# Side chains at the interface between a nanobody and a fungal barrel protein

A tryptophan stands out among the glycines, alanines and cysteines of this site on the RlpA-like double-psi beta-barrel domain-containing protein from Agaricomycetes. The binder is a nanobody (VHH). All structures and binding changes described here are computed predictions, not measurements.

Target sequence: MFSTTKLFTLAAAALYASSSLVGVHATQATWYQPNGELGACGAPSQNSDLVVALPASKYDGGDNCWRHIGIHYEGKYVDATVVDMCPGCDDNHIDISEGTFEKLADLGDGIIKITWEYAS

Starting nanobody: QVQLQESGGGLVQAGGSLRLSCAASGYTPGVNVMGWYRQAPGKEREFVAAINRVGDTAYADSVKGRFTISRDNAKNTVYLQMNSLKPEDTAVYYCAALEFRDKTVYTYWGQGTQVTVSS

Numbering runs sequentially along each chain, without an antibody scheme. In the starting model, the target's Trp66 is surrounded by the binder's Val33 (CDR1) and Ala50, Asn52 and Ala58 (CDR2). Framework residues Tyr37 and Phe47 meet the target strand around Gly42, while CDR3 reaches target residues including Ala40, Cys41, Tyr59 and Met85. Each variant is made from, and compared with, the best design so far, called the reference.

## 1. Thr104Val

Thr104Val, in CDR3, is predicted to be neutral. It exchanges a hydroxyl for a methyl group, but neither side chain keeps in contact with the target. The starting design remains the reference.

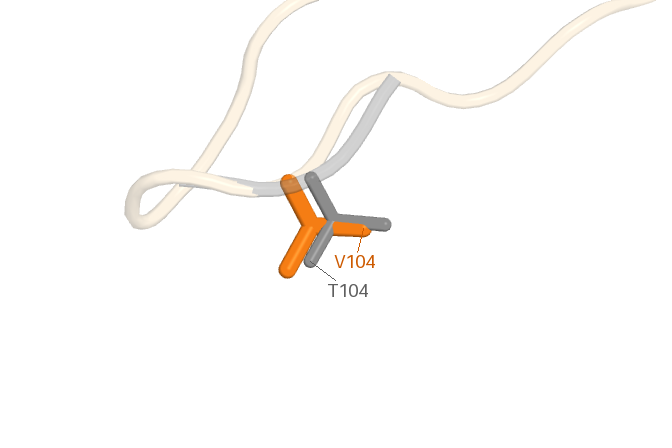
Thr104Val, with the old side chain gray and the new one orange; target residues, blue in close-ups, are too distant to appear here. These views use one predicted model apiece and draw its polar contacts as dashes; the text goes by what most predictions agree on, which may be fewer bonds.

## 2. Leu98Val, Lys103Leu and Val105Arg

Together, the CDR3 mutations Leu98Val, Lys103Leu and Val105Arg rank far worse. In the reference, Leu98 rests on target Cys41, Lys103 hydrogen-bonds to the backbone of target Pro87, and Val105 lies against target Ala40. The variant cannot be placed reliably on the target, so its contacts are unknown and no single mutation can be blamed.

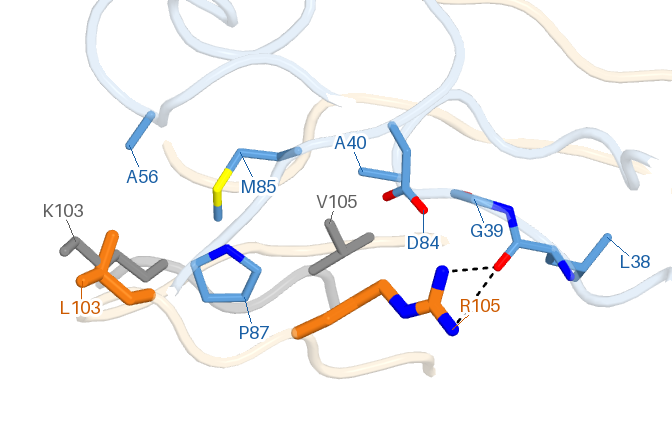
Val105Arg and Lys103Leu, with target residues including Ala40, Asp84, Met85 and Pro87.

## 3. Asn52Met, Val54Tyr and Leu98Ile

Combining Asn52Met and Val54Tyr in CDR2 with Leu98Ile in CDR3 is expected to hurt. Met52 touches target Asp63, Cys65 and Trp66 but lacks asparagine's hydrogen bonds to the target backbone. Tyr54 only grazes Asp63, as valine does, and Ile98 meets target Ala40 instead of Cys41.

New contacts from binder Tyr37 to target Leu38, and from binder Val105 to target Met85, do not compensate. The cost could lie in the lost hydrogen bonds, the shifted packing or both.

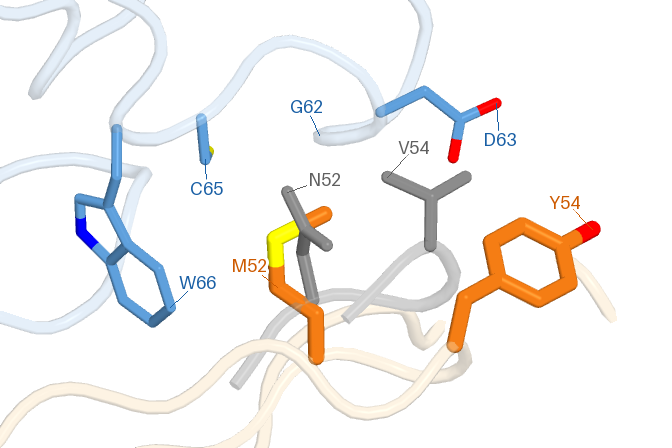
Asn52Met and Val54Tyr beside target Gly62, Asp63, Cys65 and Trp66.

## 4. Val105Ala

Val105Ala, in CDR3, is predicted to be strongly deleterious. Valine reaches target Ala40, whereas alanine makes no lasting contact. Elsewhere, binder Asn32 loses its hydrogen bond to target Asp63. The branched nonpolar side chain probably both fills space and helps seat the rest of the nanobody.

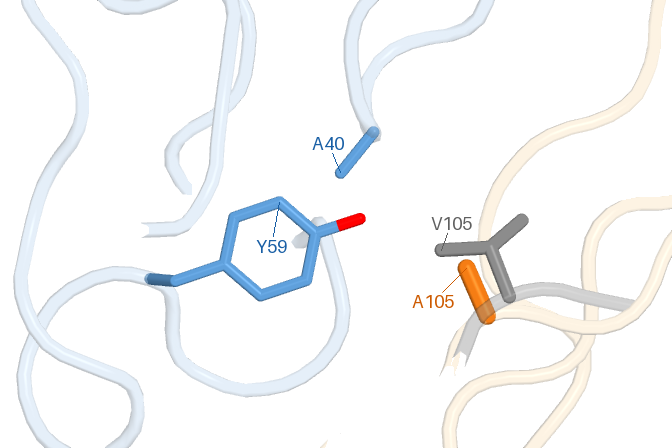
Val105Ala with target Ala40 and Tyr59.

## 5. Leu98Val

On its own, Leu98Val ranks far worse. Leucine lies against target Cys41, and with valine the model finds no dependable binding arrangement. Since both are hydrophobic, reach or shape is the likely difference. This mutation could be enough to account for variant 2, though that does not clear its partners there.

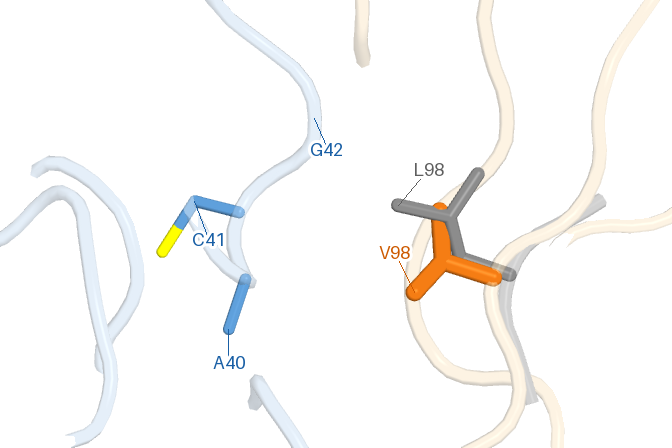
Leu98Val next to target Ala40, Cys41 and Gly42.

## 6. Ala50Asp, Asn52Tyr and Phe100Tyr

The predicted effect of Ala50Asp, Asn52Tyr and Phe100Tyr is strongly negative. In the reference, Ala50 and Asn52 flank target Trp66, while Phe100 in CDR3 covers target Tyr59, Gly61 and Met85. The variant's placement is uncertain. Burying a charge against the tryptophan, or crowding it with tyrosine, could be costly, but neither idea is tested separately.

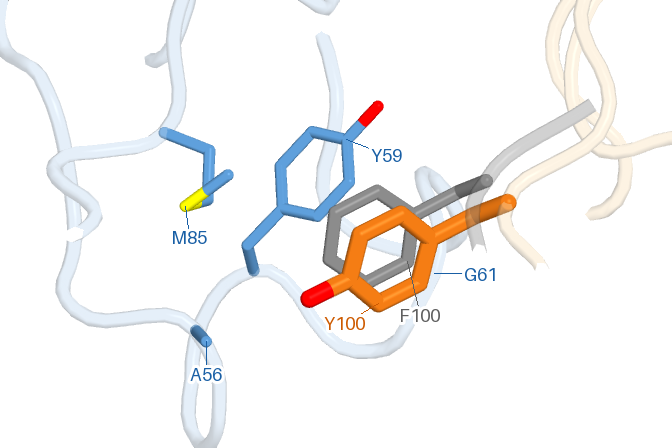
Phe100Tyr, with the variant laid onto the earlier design's pose, near target Ala56, Tyr59, Gly61 and Met85.

## 7. Asn52Val

Asn52Val ranks better and becomes the reference. Asparagine hydrogen-bonds to the backbone of target Asp63 and Cys65 and touches Trp66; valine simply rests on Cys65. Binder Arg53 also loses its salt bridge to Asp63, while binder Val33 gains contact with target Cys41, and binder Tyr37 with target Leu38.

Nonpolar packing may outweigh the polar losses, since a hydrogen bond at an interface must repay the cost of removing water from both partners.

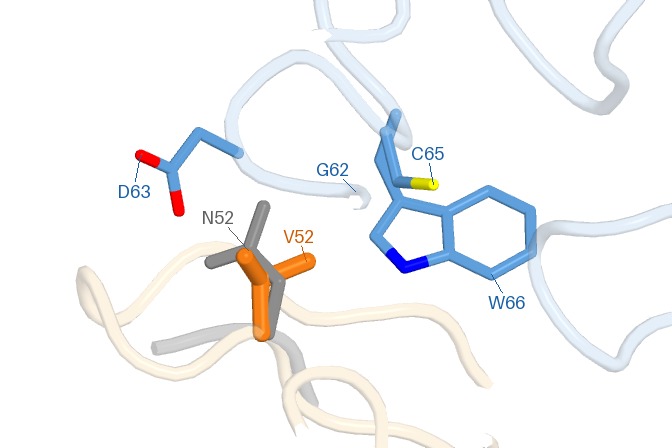
Asn52Val facing target Gly62, Asp63, Cys65 and Trp66.

## 8. Asp56Asn

Asp56Asn, in CDR2, is predicted to be beneficial and is carried forward with Val52. Aspartate only brushes target Cys65 and Trp66, whereas asparagine hydrogen-bonds to the Cys65 backbone and settles against Trp66. The two are nearly the same size, but the amide is uncharged and can donate a hydrogen bond, which plausibly suits exposed backbone beside an aromatic ring.

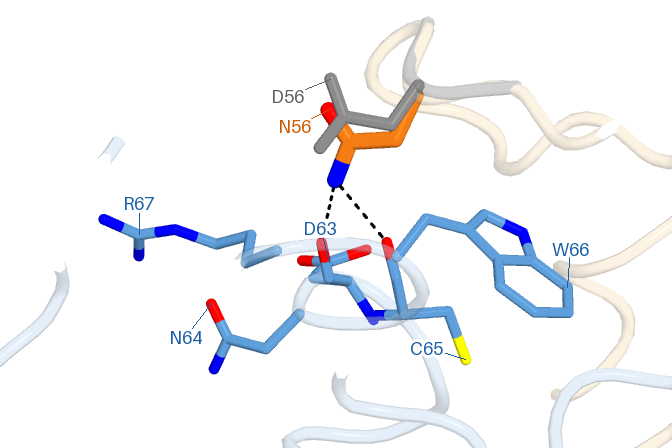
Asp56Asn alongside the target stretch from Asp63 to Arg67, including Cys65 and Trp66.

## 9. Thr104Val

In the updated reference, Thr104Val ranks about the same and is not kept. Threonine now lightly touches target Met85, and valine has no stable contact. So marginal an interaction seems to contribute little.

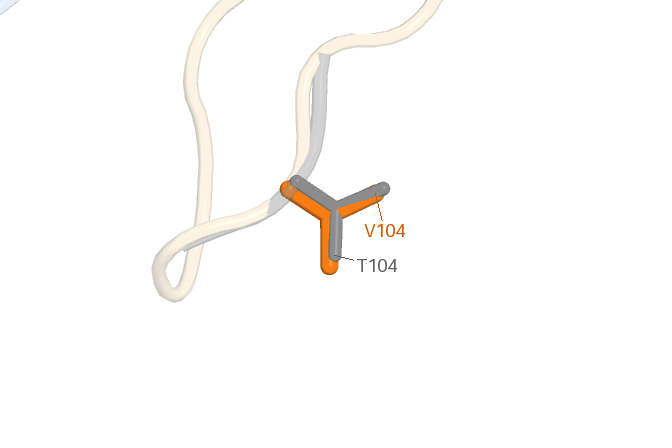
Thr104Val, with no target residue near enough to be drawn.

## 10. Val52Tyr, Ala58Asp and Phe100Ile

Val52Tyr, Ala58Asp and Phe100Ile together are expected to hurt greatly. They replace the residues that lie, respectively, on target Cys65, on Trp66, and on the patch of Tyr59, Gly61 and Met85. No trustworthy complex emerges to show the new contacts. As in variant 6, tyrosine at 52 accompanies an aspartate at a position facing Trp66, and here losing the Phe100 ring may add to the damage.

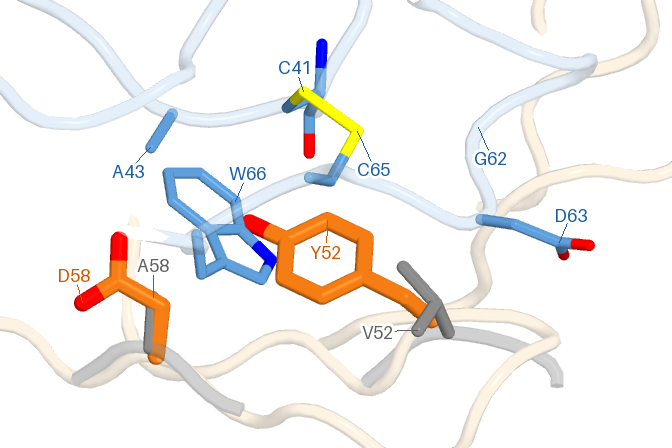
Val52Tyr and Ala58Asp, laid onto the earlier design's pose, with target residues including Asp63, Cys65 and Trp66.

## 11. Asn32His, Val33Tyr and Ala58Ile

The variant carrying Asn32His, Val33Tyr and Ala58Ile ranks far worse. In the reference, Asn32 fits against target Gly61 and Gly62, hydrogen-bonding to the Gly61 backbone and to Asp63. Val33 now only skims target Cys41 and Cys65, and Ala58 touches Trp66. Every replacement is larger, so crowding is a reasonable guess, but the modelled complex is too uncertain to confirm it.

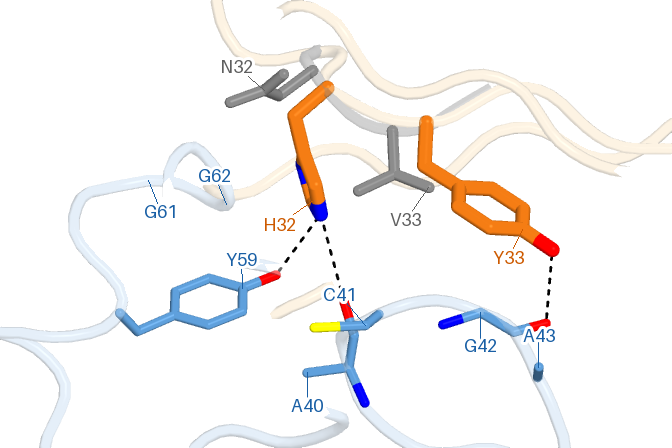
Asn32His and Val33Tyr, with target residues including Cys41, Tyr59, Gly61 and Gly62.

## 12. Val33Ile, Val52Asn and Thr104Val

For Val33Ile, Val52Asn and Thr104Val, the predicted effect is positive, and all three enter the reference. With its extra carbon, Ile33 turns glancing contacts into packing against target Cys41, Cys65 and Trp66. Restored Asn52 trades valine's Cys65 contact for contact with Trp66 and hydrogen bonds to the backbone of target Gly62 and Asp63. The salt bridge from binder Arg53 to Asp63 returns, while Val104 stays clear of the target.

Thr104Val is neutral when tried alone, so positions 33 and 52 are the likelier sources of the gain. Yet valine outranks asparagine in variant 7. Either the preference at 52 depends on its neighbours, now Ile33 and Asn56, or the other mutations cover the cost of reverting.

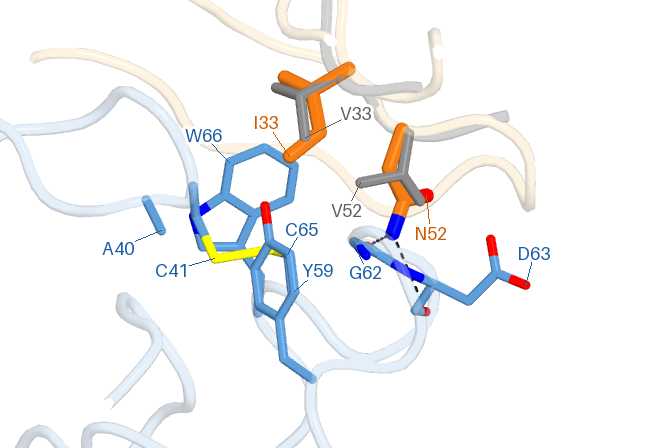
Val52Asn and Val33Ile, with target residues including Cys41, Gly62, Asp63, Cys65 and Trp66.

## 13. Ala50Leu

Ala50Leu, in CDR2, is expected to make little difference, so alanine stays. Leucine keeps the contact with target Trp66 and extends to Gly42 and Ala43, but binder Phe47 loses its own contact with Gly42. The larger side chain appears partly to take over surface that a neighbour already covers.

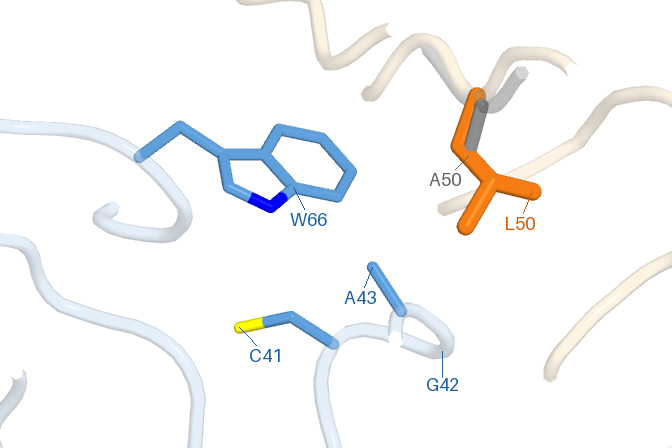
Ala50Leu among target Cys41, Gly42, Ala43 and Trp66.

## 14. Phe100Tyr

Alone, Phe100Tyr is predicted to be neutral and is not adopted. Both rings lie against target Tyr59, Gly61 and Met85, and the added hydroxyl gains no hydrogen bond to the target. This tolerance suggests that the CDR2 mutations drive the loss in variant 6, although the background differs.

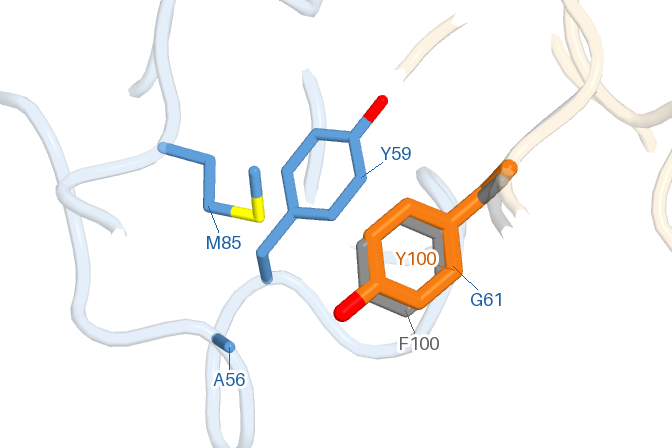
Phe100Tyr with target Ala56, Tyr59, Gly61 and Met85.

## 15. Lys103Trp

Lys103Trp leaves the ranking essentially unchanged, and the reference stands. At this stage the CDR3 lysine leans on target Ala56. Tryptophan does the same, its large ring finding no additional partner.

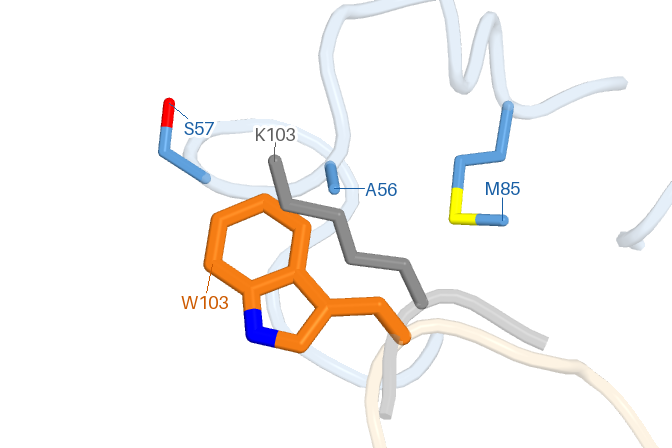
Lys103Trp near target Ala56, Ser57 and Met85.

## 16. Lys103Gly

The predicted effect of Lys103Gly is negligible, and lysine is retained. Glycine gives up the contact with target Ala56 and scarcely reaches Met85. With lysine, tryptophan and glycine ranking alike, this side chain probably matters little.

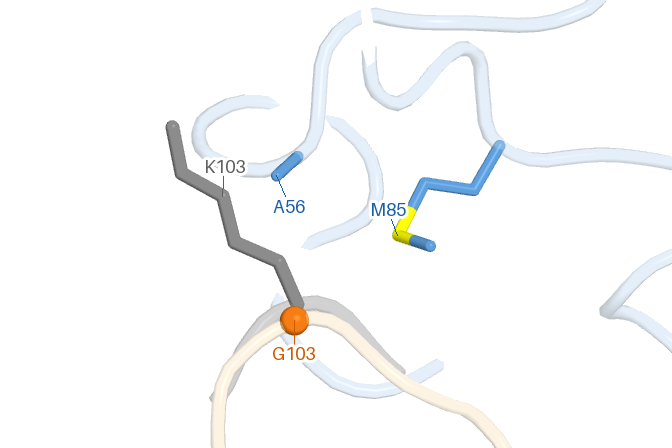
Lys103Gly with target Ala56 and Met85.

## The best-ranked design

Variant 12 is the best overall. It differs from the start by Val33Ile, Asp56Asn and Thr104Val, ranks far better than the start, and has a confidently predicted interface.

Final nanobody: QVQLQESGGGLVQAGGSLRLSCAASGYTPGVNIMGWYRQAPGKEREFVAAINRVGNTAYADSVKGRFTISRDNAKNTVYLQMNSLKPEDTAVYYCAALEFRDKVVYTYWGQGTQVTVSS

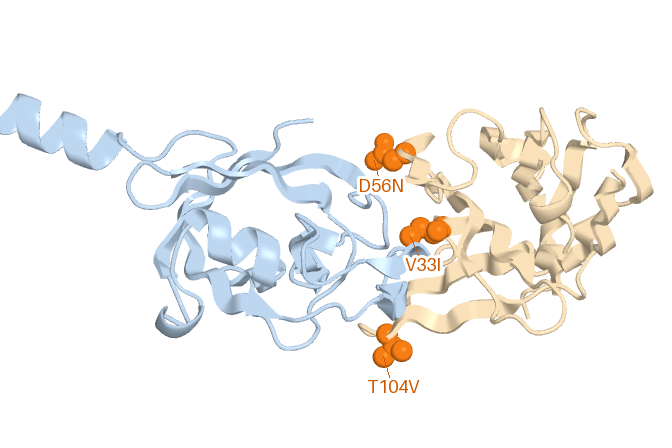
The whole final complex, with the target pale blue, the binder pale orange, and the side chains from Val33Ile, Asp56Asn and Thr104Val as orange spheres.

## What this target wants from a binder

The predictions favour close nonpolar packing around target Trp66, Cys41 and Cys65, bordered by hydrogen bonds to the target backbone. In the best design, binder Ile33, Ala50 and Ala58 supply that packing, and leucine is tolerated at 50. Binder Asn32, Asn52 and Asn56 bond to the target loop from Gly61 to Cys65, and Arg53 pairs with target Asp63. A single mutation supports the neutral amide over aspartate at 56, whereas compact valine and asparagine can each serve at 52. Framework Tyr37 and Phe47 cover the region around target Gly42, though no variant tests them.

In CDR3, the predictions favour hydrophobic side chains with enough reach: leucine at 98, valine at 105, and either phenylalanine or tyrosine at 100. The case for Leu98 rests on variant 5, since it is not among the final model's main contacts. Binder positions 103 and 104 tolerate the substitutions tried singly.

The clearest things to avoid are shortening Leu98 or Val105. Aspartate at 50 or 58, tyrosine at 52, and simultaneous enlargement of 32, 33 and 58 also accompany large losses in predicted binding, but only as combinations whose individual costs remain unresolved.